Target, a polymerase nucleotidyl transferase domain-containing protein: MLTHDLIQAAVQKLVALAHPTRVILFGSYARGEAGEDSDIDLLVVEPRVENRGAEMVRLRRAIGRVGTGVDVLVYSEEEVARRGQVPGTVIYWALREGKTLYDARA

Starting minibinder, 89 residues: QSDPYILDYFFDLVDFAGDKEAVQAVIDGYKNMSPEARKMLDKVMKAIGLDADAAFNELVSLFKKGDVKGAKEVMDKIDEKLEKYFRSQ

Co-folded model of the target and the binder:
């Protein structure tokens, strides 16, 4: 299965499970620097998140592996709005270097 | 070598305050950051009037006391200062 198909399958699962506003590919895959052992890094933006750690565990377990490791970070829209302009955060770099793979408003 | 997520040590510490293993991993990452990342963190924190170690250790201390509200209040103030600083750049 091609890497694009693996990423797309993970995104489809995330959309069904979390009903996110956005899913953003970031990290080495987004930069075109991924090697064979690289994890797929996904940032999931949800309208509201009560417990970020618990939500991340829920989504990671449900996705499992899709031929390679998938790492999922979860943030609320409020956290993205506040932290997205602060250099030195993962949100900032995901918004600058990432590729939006799903946008509920599109 | 460089760590582009140097401020996440502060946000993650508070976000994972209920998970001792996660918090310890954050503490270990902070202590082991590269000299280059440390210089950048110190520059940013100094620009908002704070010492990085003093601020991080205050958050750790509040977590160890079980004062999650206090830790979030400290982090909200740091977050506000960071936002204001970077908006002015």
């Amino acid at each position: 299965m091609l890497t694009h198909d693996l990423i797309q399958a993970a995104v489809q699962k995330l959309v069904a499970l979390a009903h996110p506003t956005r899913v953003i590919l970031f990290g080495s895959y987004a930069r075109g620097e991924a090697g064979e052992d690289s994890d797929i890094d996904l940032l999931v933006v949800e309208p509201r998140v009560e417990n970020r750690g618990a939500e991340m565990v829920r989504l990671r377990r449900a996705i499992g592996r899709v031929g390679t490791g998938v790492d999922v970070l979860v943030y609320s829209e409020e956290e993205v709005a506040r932290r997205g302009q602060v250099p030195g955060t993962v949100i900032y770099w995901a918004l600058r270097e990432g590729k939006t793979l799903y946008d509920a408003r599109a | 070598q460089s760590d582009p997520y140097i401020l996440d040590y502060f946000f993650d510490l508070v976000d994972f305050a209920g998970d001792k293993e996660a918090v310890q991993a954050v503490i270990d990452g902070y202590k082991n950051m590269s000299p280059e990342a440390r210089k950048m963190l110190d520059k940013v924190m100094k620009a908002i009037g704070l010492d990085a170690d003093a601020a991080f250790n205050e958050l750790v201390s509040l977590f160890k006391k079980g004062d999650v509200k206090g830790a979030k209040e400290v982090m909200d103030k740091i977050d506000e200062k960071l936002e204001k600083y970077f908006r002015s750049q």

The site centers on a target loop, V86 to T89, with V90 and W93 just beyond it, the arginines R52, R82 and R83, and a patch at G53 and M56. Binder helix 1 makes most of the contacts, while helix 5 meets target R82, V86 and P87. All structures and outcomes here are a model's predictions, plausible but untested by experiment.

What happens when the starting design receives D8Y/F86W, in helices 1 and 5? The mutant ranks far worse. Binder D8 originally lies against target T89 and V90 and hydrogen-bonds to the V90 backbone, while binder F86 rests on target V86 and P87. The larger rings may not fit, but the mutant cannot be placed reliably, and neither replacement can be blamed alone.

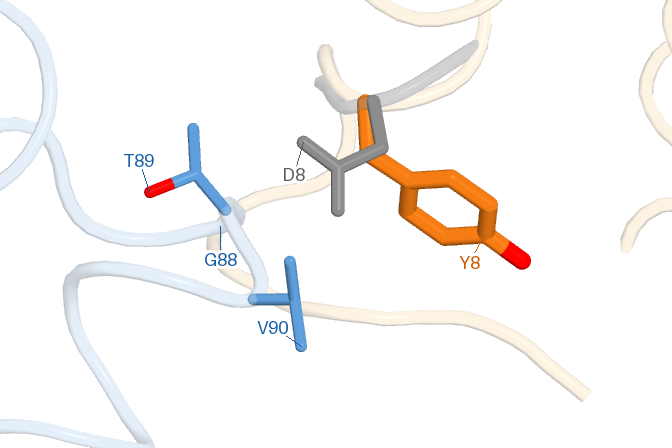
D8Y is overlaid on the earlier pose, with the old side chain gray, the new one orange, and target G88, T89 and V90 blue. In every panel, a dashed line is a polar contact in that particular model; only those that persist from model to model count as bonds in the text.

How does F11Y, in helix 1, fare? It brings a large predicted gain and becomes the current lead. Both rings lie against target R83 and T89, so the contacts do not explain the difference. The added hydroxyl may suit these polar neighbors.

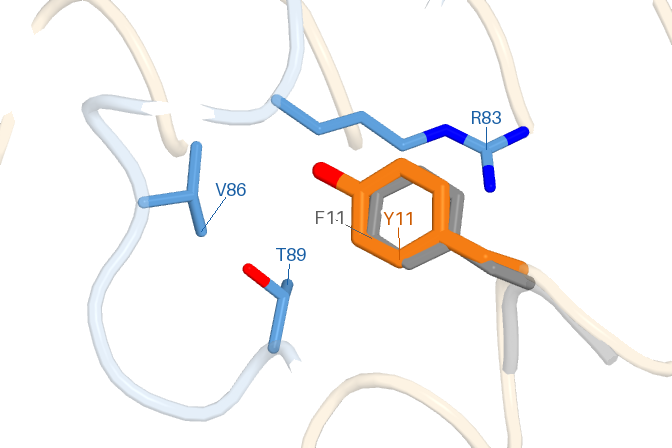
F11Y is shown with target R83, V86 and T89.

What does D15A, further along helix 1, do? This mutant is predicted to bind much more weakly. The aspartate forms salt bridges with target R52 and R83, whereas alanine only grazes R52 and G53. A bridge from binder D76 to target R82 also disappears. Pairing with the arginines apparently outweighs repulsion from nearby target E79.

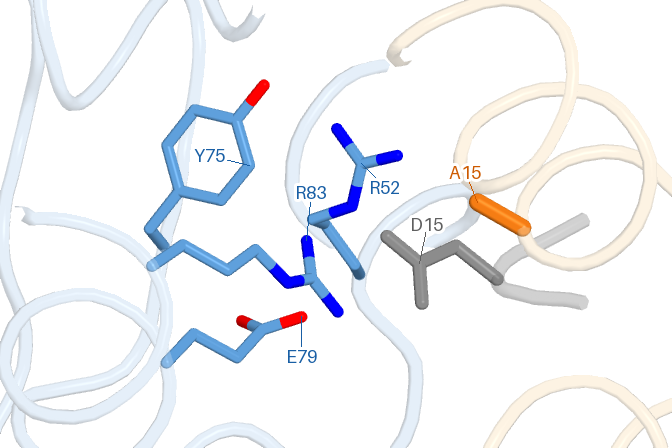
D15A is shown with target R52, Y75, E79 and R83.

Where does Y5E, early in helix 1, rank? Far below the current lead. Tyrosine covers target V90 and W93, but glutamate keeps only V90, suggesting that this nonpolar surface prefers a ring to a charge. Binder D12 also loses its salt bridge to target R52, and binder F16 leaves target G53.

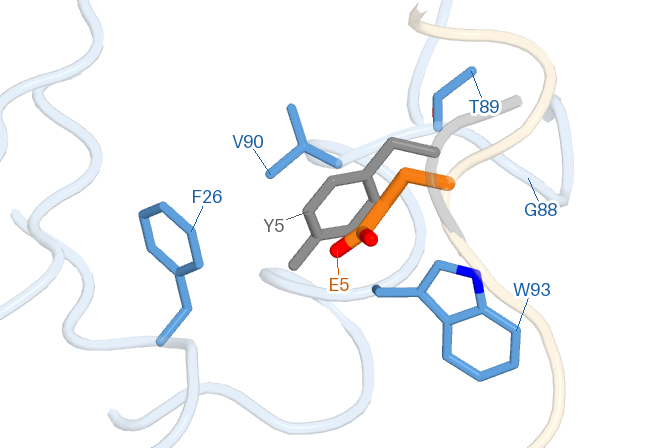
Y5E appears beside target F26, G88, T89, V90 and W93.

What follows from L7N, in the same helix? The predicted loss is large. Binder L7 sits against target G88, their backbones joined by a hydrogen bond; with asparagine, no dependable binding arrangement emerges. The leucine side chain probably helps hold that backbone pairing in place.

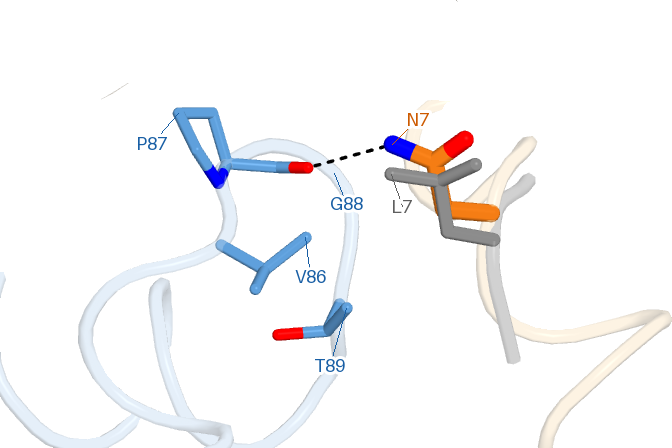
L7N is shown with target V86, P87, G88 and T89.

How does Y11S compare with the current lead? It is a far poorer predicted binder. Tyrosine leans on target R83 and T89, while serine scarcely reaches R83. A new salt bridge from binder D79 to target R83 does not compensate. A hydroxyl without the ring seems insufficient.

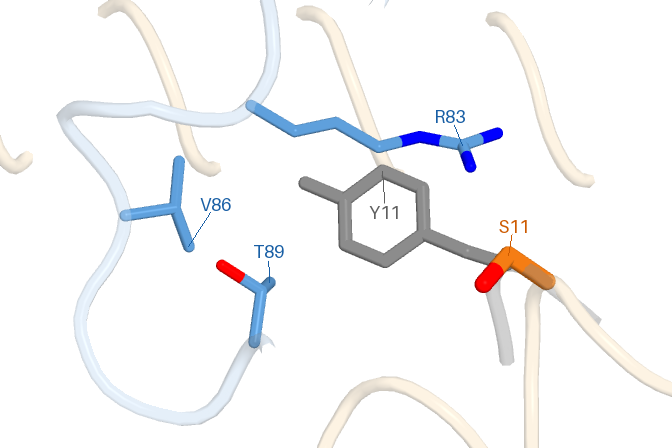
Y11S appears with target R83, V86 and T89.

What comes of two tyrosines in helix 1, L7Y/D15Y? The mutant underperforms badly in silico. It replaces both the leucine against target G88 and the aspartate bridging target R52 and R83. Its placement is too uncertain to assign new contacts, and either replacement could be responsible.

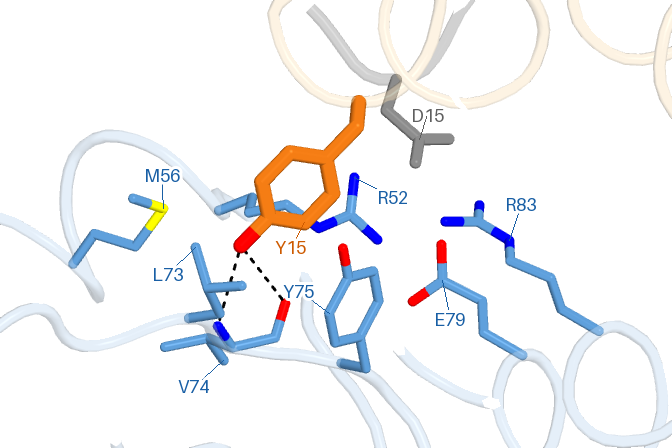
D15Y is shown among target R52, M56, Y75, E79 and R83.

What is the effect of P4K, near the start of helix 1? The mutant is predicted to bind more tightly and takes over as the current lead. Lysine keeps proline's backbone hydrogen bond to target W93, lies against that ring, and adds a salt bridge to target E97. These contacts seem to outweigh the like charge of nearby target R31.

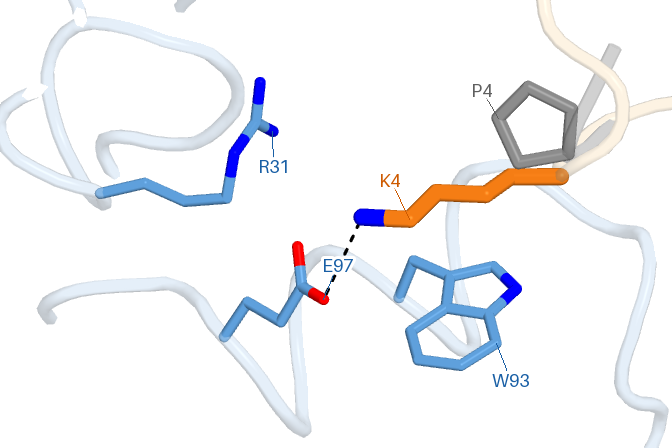
P4K is shown with target R31, W93 and E97.

How does a leucine, D15L, fare in helix 1? It ranks far worse. Leucine touches target R52 but cannot form the aspartate's salt bridges to R52 and R83. Binder D12 and F16 also let go of target R52, and F16 of G53, although binder D8 gains a backbone hydrogen bond to target G88. Nonpolar contact appears to be no substitute for charge here.

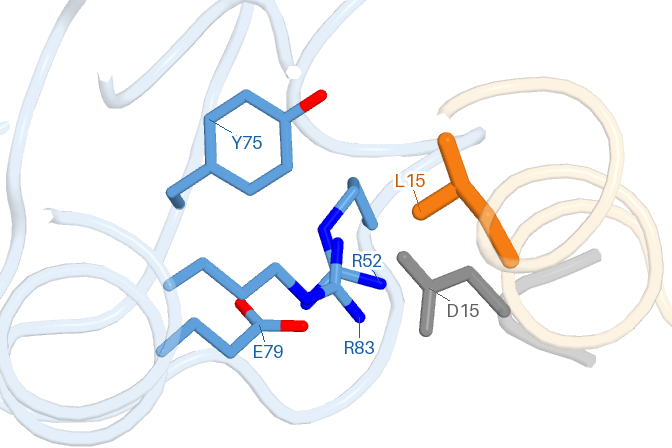
D15L appears beside target R52, Y75, E79 and R83.

What about A22L/F63V, in helices 2 and 4? This mutant outperforms the current lead in silico, and both replacements are carried forward. Binder L22 reaches target G53, where alanine made no lasting contact; position 63 has no stable contact before or after. Covering the exposed backbone of a glycine plausibly helps, but the two effects cannot be separated.

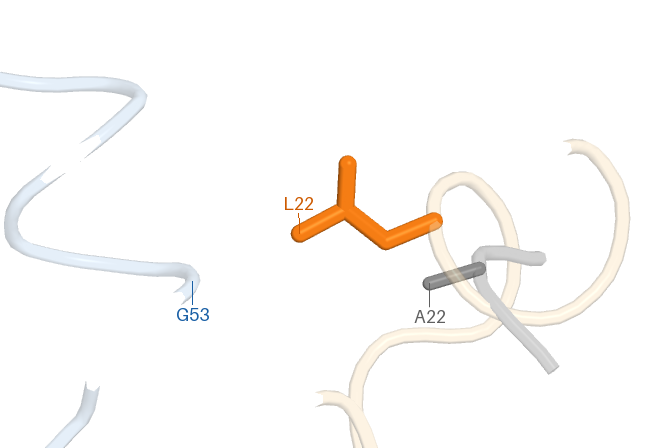
A22L is shown with target G53.

What does L22K do in helix 2? It gives a predicted loss. Unlike leucine on target G53, lysine finds no lasting partner. Binder D12 separates from target R52 and binder F16 from target G53, while binder E83 gains contact with target R82. Lysine's charge may be unwelcome so near R52.

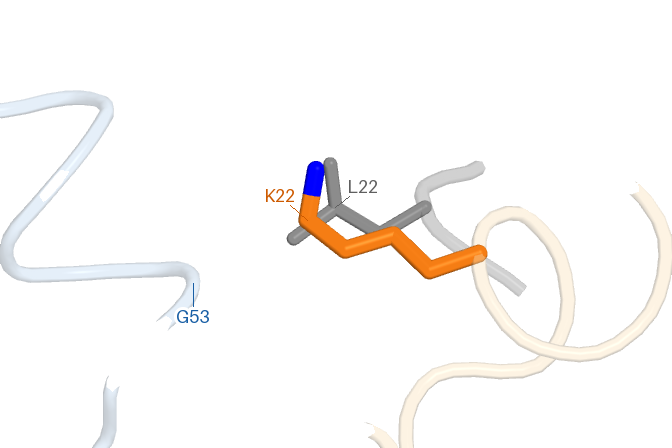
L22K is shown with target G53.

How does D8N/L22I, spanning helices 1 and 2, compare? It is a poorer predicted binder. Asparagine preserves aspartate's contacts with target T89 and V90, hydrogen bond included, but isoleucine loses leucine's hold on target G53. Binder D12, F16 and E83 change contacts as they do with L22K. The altered branching, the missing charge or both may matter.

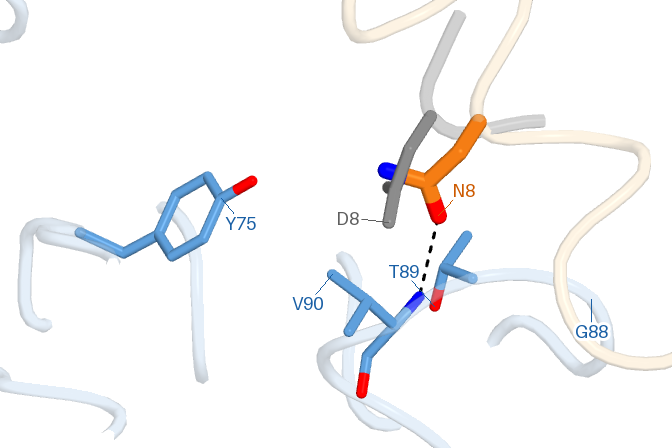
D8N appears with target Y75, G88, T89 and V90.

Where does D15N/F86W, in helices 1 and 5, rank? Far worse than the current lead. Asparagine still touches target R52 and hydrogen-bonds to target E79, but the salt bridges to R52 and R83 are gone. Tryptophan keeps phenylalanine's contact with target P87 and loses V86. The other results at position 15 point toward the lost charge, though F86W may contribute.

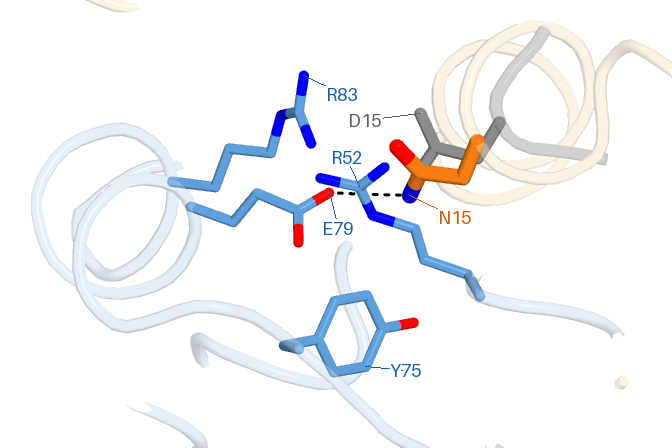
D15N is shown with target R52, Y75, E79 and R83.

What happens with F16N, late in helix 1? Predicted binding is much weaker. Phenylalanine spreads across target R52, G53 and M56, whereas asparagine holds none of them. Binder D12 loses target R52 and binder L22 loses target G53, suggesting that the ring steadies its neighbors too.

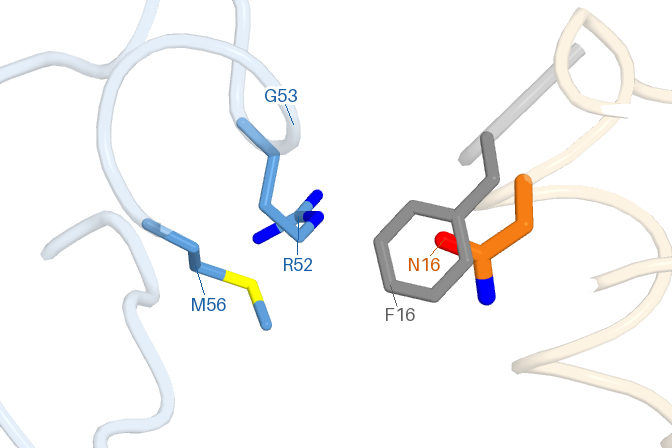
F16N appears beside target R52, G53 and M56.

How does K4I/F16W, at opposite ends of helix 1, fare? The result is a large predicted loss. Isoleucine still touches target W93 but lacks lysine's hydrogen bond to it and the salt bridge to target E97. Tryptophan meets the same target residues as phenylalanine, yet binder D12 and L22 lose their partners, perhaps displaced by its bulk. Neither replacement is tested alone.

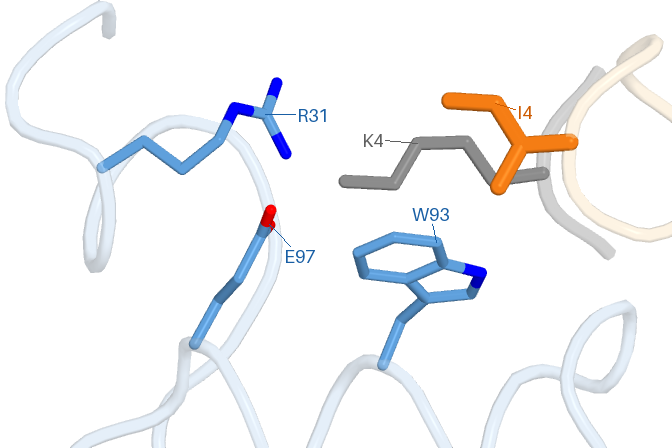
K4I is shown with target R31, W93 and E97.

What does the charge reversal E83K do in helix 5? It ranks about the same, and the current lead stays. Glutamate only brushes target R82 and V86; lysine settles against V86 and hydrogen-bonds to the R82 backbone. It also brings positive charge near that arginine, whose salt bridge to binder D79 is lost, so the effects may cancel.

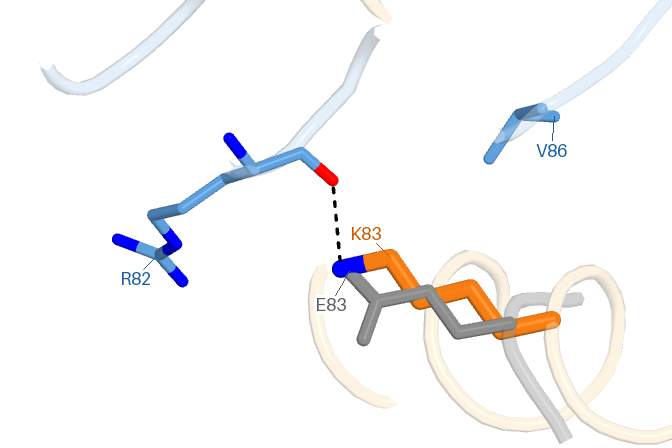
E83K appears with target R82 and V86.

The best design overall carries P4K/F11Y/A22L/F63V and ranks far better than the start, with a confidently predicted interface: QSDKYILDYFYDLVDFAGDKELVQAVIDGYKNMSPEARKMLDKVMKAIGLDADAAFNELVSLVKKGDVKGAKEVMDKIDEKLEKYFRSQ

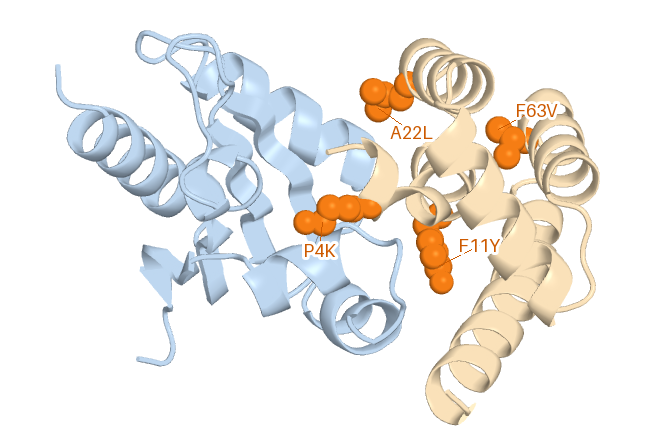
The final complex shows the target in pale blue and the binder in pale orange, with side chains that differ from the start as orange spheres.

The predictions favor a binder whose helix 1 carries the interface. Near its beginning, they prefer lysine at 4 for target W93 and E97, tyrosine at 5 over target V90 and W93, and leucine at 7, whose backbone joins that of binder I6 in pairing with target G88. Aspartate at 8 reaches the target's V90 backbone, and tyrosine at 11 suits target R83 and T89.

Around the target's arginines they favor negative charge, most clearly at binder position 15, with D12 and D79 supplying further salt bridges. Binder F16 and L22 provide nonpolar cover around target G53, as binder L82 and F86 do around target V86. The predictions argue against neutralizing position 15, putting small or charged polar residues in place of the rings at 5, 11 and 16, and introducing asparagine at 7 or lysine at 22. Bulkier aromatics at 7, 8, 16 and 86 also look unpromising, though that evidence comes only from paired replacements.